A binder for this site on the crossover junction endodeoxyribonuclease RusA, from Alphaproteobacteria, faces two kinds of chemistry at once. A helix and a proline-rich loop offer greasy surfaces, while charged side chains and exposed backbone lie close by. The binder, here a nanobody, has to cover the first without stranding the second away from water. All structures and outcomes below are computed, and none has been measured in an assay.

Target sequence: MVARMITVDLPFPPSVNNLFRNAQKGRVKTERYAEWANVAGWMLKSQKPGRVEGKFALALVVQRKDNRKRDIGNLLKAVEDLLVEHGVIQDDSLAERIHIAWGEAPEGCRVTVGAVS

Starting nanobody: QVQLVESGGGSVQAGGSLRLSCAASGQNFIINLMGWFRQAPGKEREGVAALWYNTGRTYYADSVKGRFTVSLDNAKNTVYLQMNSLKPEDTALYYCAAYALDLDDPDDDDFPFYWGQGTQVTVSA

Computed backbone of the complex, before any changes:
């Protein structure tokens, strides 16, 4: 179903530094990323999000889990790729604006995608 | 480290009920979600039911909706799966999973998944 705005809750995303490792055939998903993607994908589908066509704006709110220094910029890649894989967005290159912040997302992270135009 | 201990599997006739339990134990950890997955021979593992720890929000596979109930006892860090009106197609190895973080592990930035060893559920016609 095509929508103007979609909001979904996902488990806390893995850092981009932990998504891939080098292998003989090039880069492959880490086990941790593959497990997250399987579970998050099922959760995403269960929320029946629909899709946004064309250019979009994305907001990602991530729940702080402790006081360690963390690079919030590293938490976007897995989320975008999950949304592409499940057809919620067509391609991450269509993003016109991206906002990422720590905030209230008690289920881990909250992703909002809105049509731009 | 978080450890998961499953119990409650077994054999039952179609139409019967079983209750699975999964207790998470360890020191100084947080849990993002817990859930139940199952794998029948020759099939891929599939989600059955899940519960978000902080909100209590639940999710169910369409095939079990209305028959299975996931619930949480926060005091014991234990998730339950009440399975009613069981069918032969529910036969599978049922796994508990937890997406959790050990707060005492300084080297781990991401939540790992912890999986139980699985408990067999067999439903005869």
């Amino acid at each position: 179903m095509v929508a103007r705005m979609i909001t979904v809750d996902l488990p806390f995303p893995p850092s981009v530094n932990n998504l891939f490792r080098n292998a003989q055939k090039g880069r492959v998903k880490t086990e941790r990323y593959a497990e997250w993607a399987n579970v998050a994908g099922w959760m995403l589908k269960s929320q029946k999000p629909g899709r946004v066509e064309g250019k979009f704006a994305l907001a990602l709110v991530v729940q702080r889990k402790d006081n360690r220094k963390r690079d919030i910029g590293n938490l976007l890649k897995a989320v975008e790729d999950l949304l592409v894989e499940h057809g919620v967005i067509q391609d991450d290159s269509l993003a016109e604006r991206i906002h990422i912040a720590w905030g209230e997302a008690p289920e881990g992270c909250r992703v909002t995608v809105g049509a731009v135009s | 480290q978080v450890q998961l201990v499953e119990s409650g599997g077994g054999s039952v006739q179609a139409g019967g009920s079983l209750r699975l339990s999964c207790a998470a134990s360890g020191q100084n950890f947080i849990i993002n979600l817990m859930g139940w997955f199952r794998q029948a021979p020759g099939k891929e593992r599939e989600g059955v039911a899940a519960l978000w720890y902080n909100t209590g929000r639940t999710y169910y596979a369409d095939s079990v909706k209305g028959r299975f109930t996931v619930s949480l006892d926060n005091a014991k860090n234990t998730v339950y799966l009440q399975m009613n009106s069981l069918k032969p197609e529910d036969t599978a190895l049922y796994y508990c999973a937890a997406y959790a973080l050990d707060l005492d592990d300084p080297d781990d930035d991401d939540f790992p998944f912890y999986w139980g060893q699985g408990t067999q559920v067999t439903v005869s016609a």

Residues are numbered sequentially along each chain, not by an antibody scheme. Each step mutates the working design, meaning the best nanobody so far.

## Step 1: L101V

With L101V, predicted binding weakens. In CDR3, L101 rests against the target's K65, whose hydrocarbon stem makes a reasonable partner for leucine. The shorter valine finds no lasting contact, and the nanobody's N32 loses its hydrogen bonds to the target backbone, so the cost may extend beyond one side chain. Leucine stays.

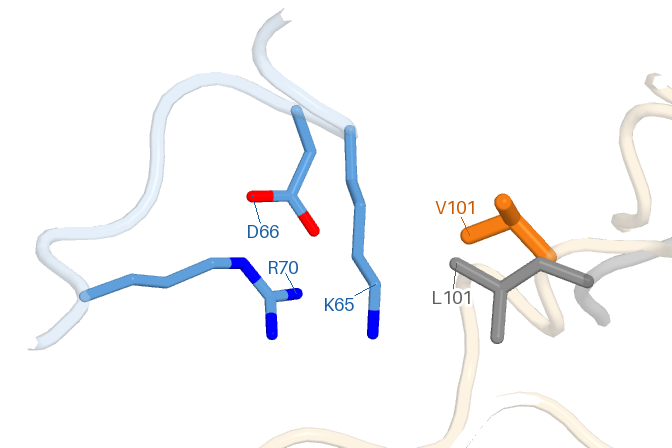
L101V beside target K65, D66 and R70, with the old side chain in gray, the new one in orange and target residues in blue. These views use one predicted model apiece and draw its polar contacts as dashes; only those that persist from model to model count as bonds in the text.

## Step 2: D110H

D110H is predicted to make a looser binder than the working design. This CDR3 aspartate sits against the target's P14 and hydrogen bonds to N18, the backbone of S15 and, through its own backbone, R32. Histidine only leans on R32. A compact carboxylate probably suits this polar niche better than a ring does, and D110 remains.

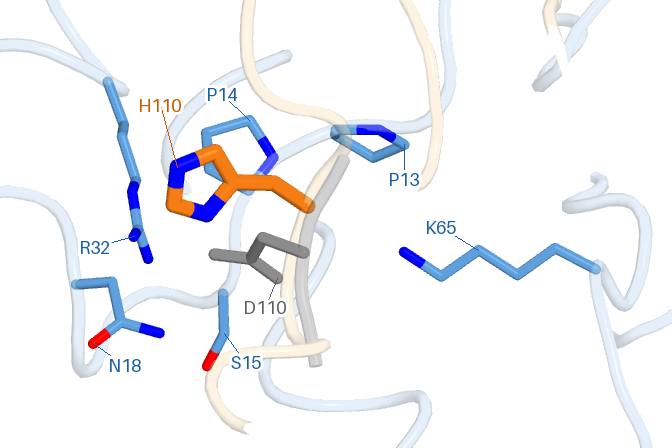
D110H with target P14, S15, N18 and R32.

## Step 3: A50M

The binder bearing A50M is expected to stick better than the working design. In CDR2, A50 touches only W42 on the target helix. Methionine keeps that contact and reaches the neighboring M43, suggesting that its flexible, nonpolar chain fills room that alanine leaves empty. A50M is carried forward.

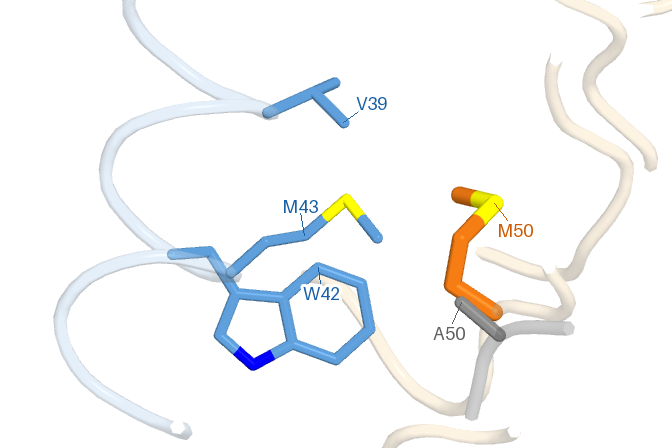
A50M with target V39, W42 and M43.

## Step 4: Y99F

In the Y99F variant, modelled recognition is far poorer than in the working design. Y99 in CDR3 lies against the target's P11, F12 and W36 and hydrogen bonds to the F12 backbone. Phenylalanine loses that bond and the W36 contact, and the nanobody's N32 also lets go of F12. In this setting, the hydroxyl may help hold the target loop in position. Tyrosine is retained.

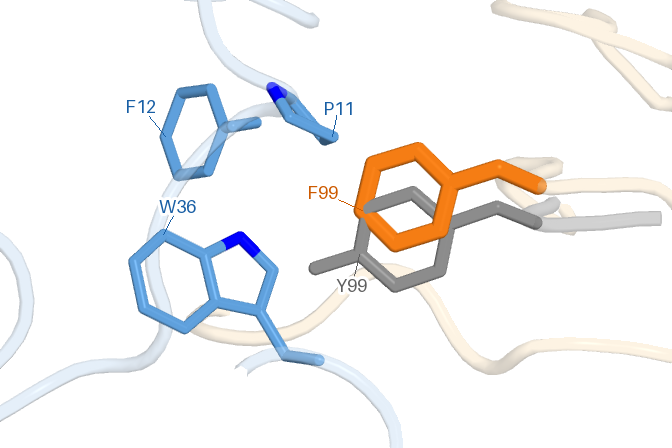
Y99F with target P11, F12 and W36.

## Step 5: Y59F

With Y59F, computed binding improves. The CDR2 ring covers the target's M43, S46 and Q47 both before and after, giving up only a hydrogen bond to Q47. Elsewhere, the nanobody's N32 settles against target P11 and F12. The ring seems to matter more here than the hydroxyl, whose bond may not repay the cost of shedding water. Y59F joins the working design.

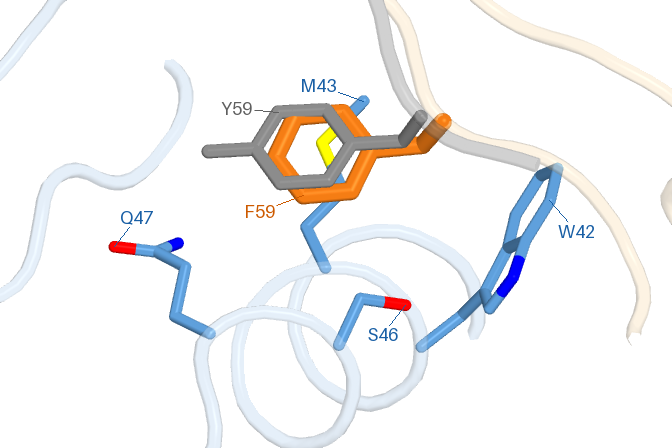
Y59F with target M43, S46 and Q47.

## Step 6: F111Y

F111Y gives a binder predicted to hold more loosely than the working design. Either ring at this CDR3 position contacts the target's F12 and K65, but the added hydroxyl gains no hydrogen bond to the target. The nanobody's N32 also loses its new packing on P11 and F12, perhaps through a small shift in fit. F111 stays.

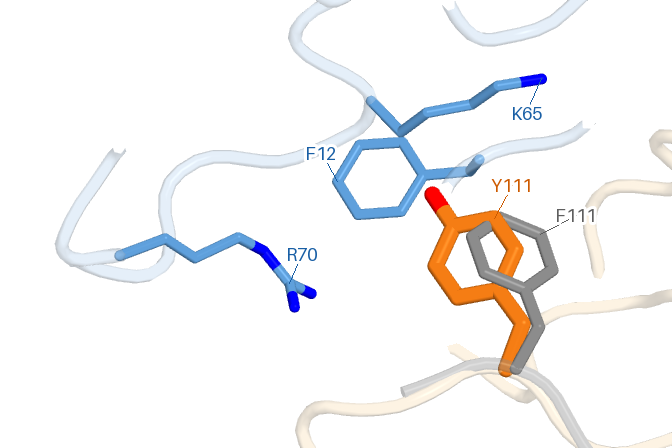
F111Y with target F12, K65 and R70.

## Step 7: W52F and P112Q

The binder bearing W52F and P112Q sticks better than the working design in the prediction. In CDR2, the smaller ring gives up the target's D9 but keeps L10, P11, M43 and E107, a largely nonpolar set suited to phenylalanine. In CDR3, glutamine lies against target R32 just as proline did.

Nearby, the nanobody's L103 gains target D66 and its W115 gains E35, while L101 leaves target K65. Both mutations are carried forward, though their contributions cannot be separated.

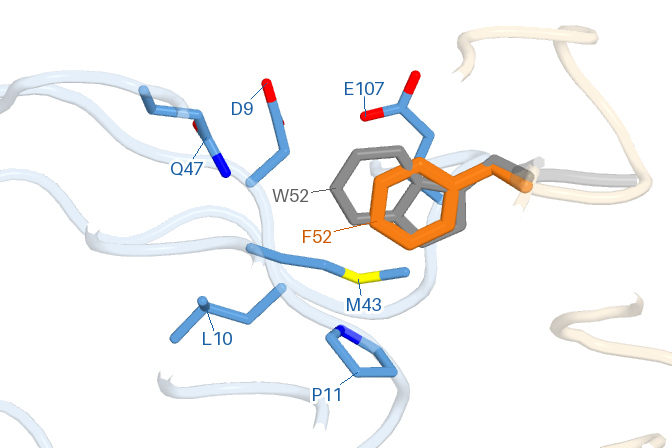
W52F with target D9, L10, P11, M43 and E107.

## Step 8: I30V and Y99F

In the variant with I30V and Y99F, predicted recognition roughly equals that of the working design. CDR1's I30 rests on the target's K65, which valine only grazes. F99 keeps target P11 and W36 but loses F12, hydrogen bond included.

The contacts do not clearly explain why this is tolerated when Y99F was so costly in step 4. The hydroxyl's value may depend on the intervening mutations or on I30V. Neither change is adopted.

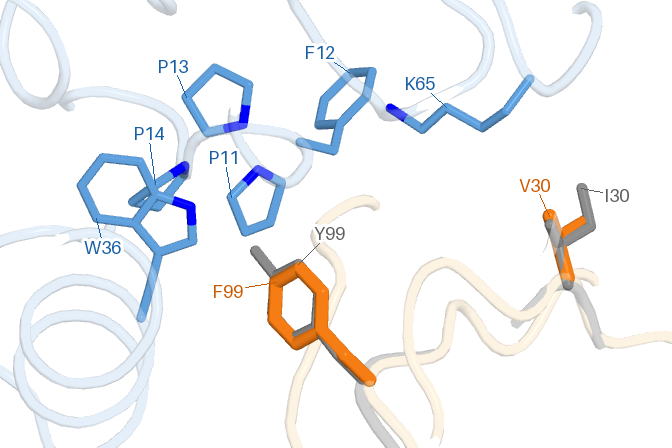
Y99F and I30V with target P11, F12, W36 and K65.

## Step 9: F111L

With F111L, modelled binding holds about steady. Leucine keeps the target's F12 and drops K65. The nanobody's D109 loses a salt bridge to target R70, while the CDR3 backbone gains hydrogen bonds to R68. Taken with step 6, this suggests that position 111 needs a nonpolar side chain but not necessarily a ring. The working design keeps phenylalanine.

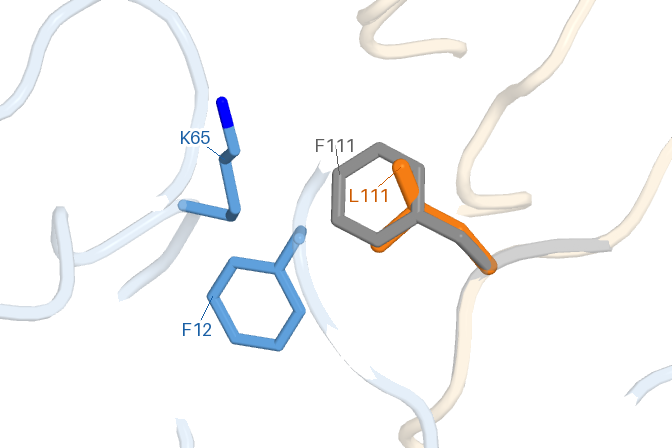
F111L with target F12 and K65.

## Step 10: N32L

N32L leaves the binder looser than the working design, by prediction. N32 in CDR1 touches the target's P11 and hydrogen bonds to the backbone of F12 and E107, bridging separate loops. Leucine is similar in size and contacts F12 and G108, but its side chain cannot hydrogen bond. Losing that bridge is the likely cost, and asparagine stays.

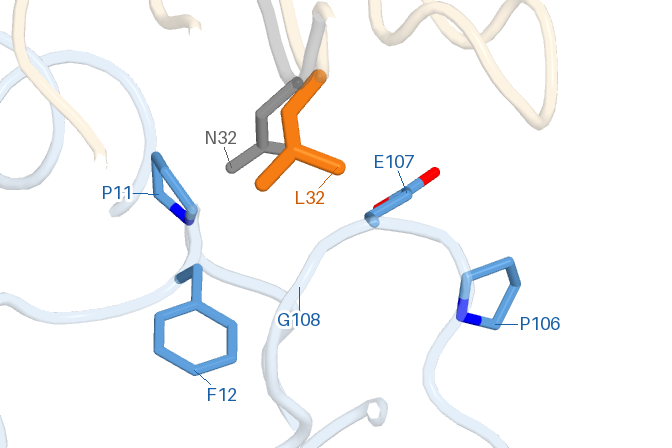
N32L with target P11, F12, E107 and G108.

## Step 11: N32Y and D102W

The binder bearing N32Y and D102W is predicted to stick far worse than the working design. Y32 spreads over the target's P11, K65, E107 and G108 and bonds to the backbone of the latter two, but loses the bond to F12. At CDR3 position 102, either residue merely brushes target R68.

The nanobody's I30, M50 and F52 all lose contacts, so added bulk may be disturbing the fit. Either mutation could be responsible, and both are dropped.

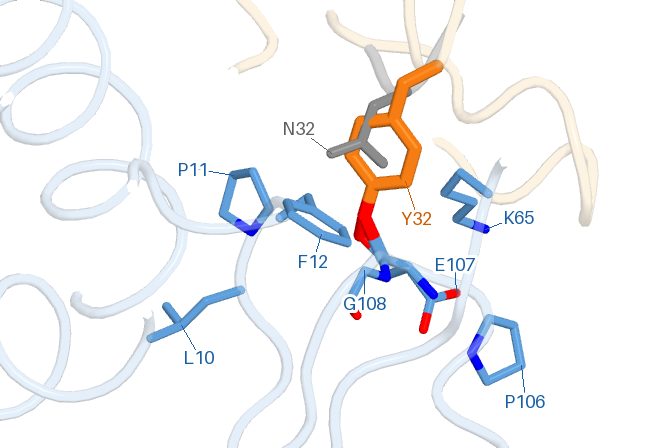
N32Y with target P11, F12, K65, E107 and G108.

## Step 12: Y99V and D108E

In the variant with Y99V and D108E, computed recognition is far poorer than in the working design. Valine has no stable hold on the target, giving up everything Y99 did at P11, F12 and W36. In the same CDR3 loop, E108 preserves the salt bridge to target R32 and adds a backbone bond to R68. The missing ring is the likelier cause, although the pair cannot prove it. Neither is kept.

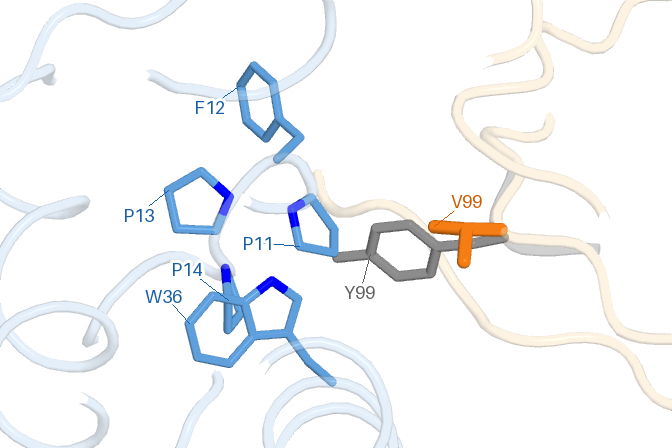
Y99V with target P11, F12 and W36.

## Step 13: F59R

With F59R, predicted binding weakens. F59 now rests on the target's M43 and S46. Arginine keeps M43 and trades S46 for W42 and Q47, but forms no salt bridge. An unpaired charge probably fits this patch poorly, consistent with phenylalanine outdoing the more polar tyrosine. F59 remains.

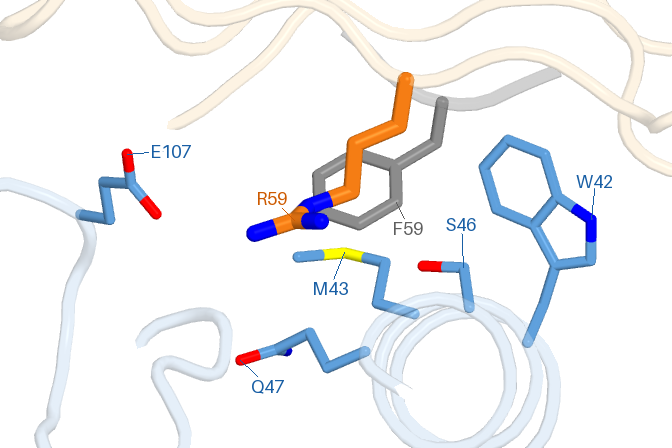
F59R with target W42, M43, S46 and Q47.

## Step 14: F52L and F113R

Together, F52L and F113R are expected to make a much looser binder than the working design. L52 keeps the target's M43 and E107 but no longer reaches L10 or P11. In CDR3, R113 still touches target E35 and bonds to its backbone, yet abandons V39, as does the nanobody's framework residue F37. Both mutations reduce nonpolar coverage, so either or both may explain the loss. The phenylalanines stay.

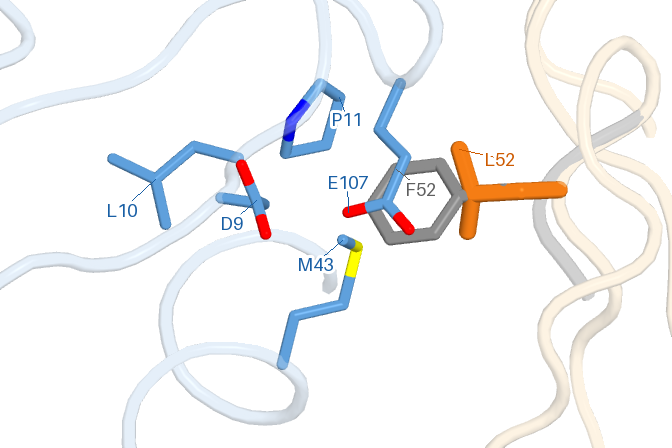
F52L with target L10, P11, M43 and E107.

## Step 15: N54L

The binder bearing N54L is predicted to stick about as well as the working design. N54 in CDR2 rests on the target's P106 and hydrogen bonds to its backbone, whereas leucine hardly meets it. That bond apparently contributes little, perhaps because water can replace it. N54L is not adopted.

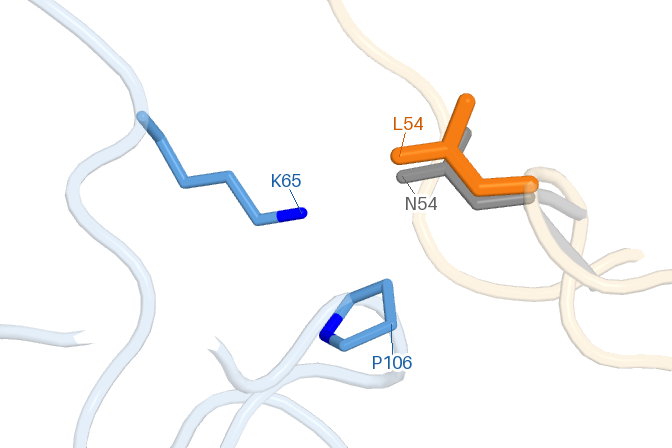
N54L with target K65 and P106.

## What this target wants

The best design is the one from step 7, carrying A50M, W52F, Y59F and P112Q. Its modelled interface is confident, and its predicted binding is far better than that of the starting nanobody.

Final nanobody: QVQLVESGGGSVQAGGSLRLSCAASGQNFIINLMGWFRQAPGKEREGVAMLFYNTGRTFYADSVKGRFTVSLDNAKNTVYLQMNSLKPEDTALYYCAAYALDLDDPDDDDFQFYWGQGTQVTVSA

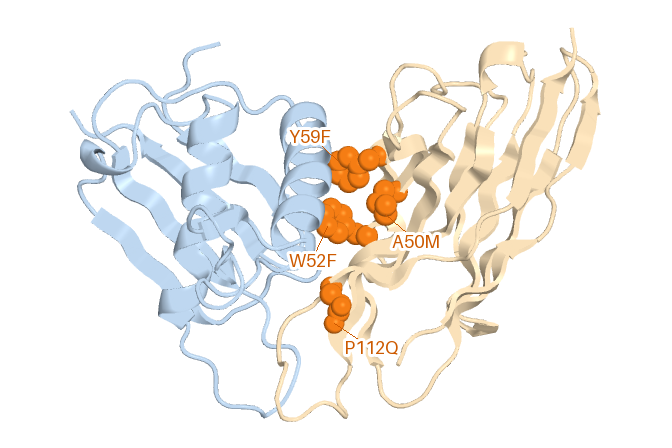
The final complex, with the target in pale blue, the nanobody in pale orange and side chains that differ from the start as orange spheres.

The predictions favor nonpolar coverage of the target helix and the L10–F12 stretch. On the nanobody, that means methionine at 50 to reach target W42 and M43, and phenylalanine at 59. Phenylalanines at 52 and 113 also belong to the best design, though these positions changed only in paired mutations. Position 99 appears to need an aromatic ring against target P11 and W36, with tyrosine the safer choice. Position 111 accepts phenylalanine or leucine against target F12.

They also favor small polar side chains where target backbone is exposed: the nanobody's N32 for target F12 and E107, and its D110 for S15 and nearby N18. The bond from nanobody position 54 looks dispensable.

The changes to avoid, on these predictions, are a charge at 59, a hydroxyl at 111, shortening L101 to valine, and replacing N32 or D110 with bulkier or greasier residues that break their hydrogen bonds.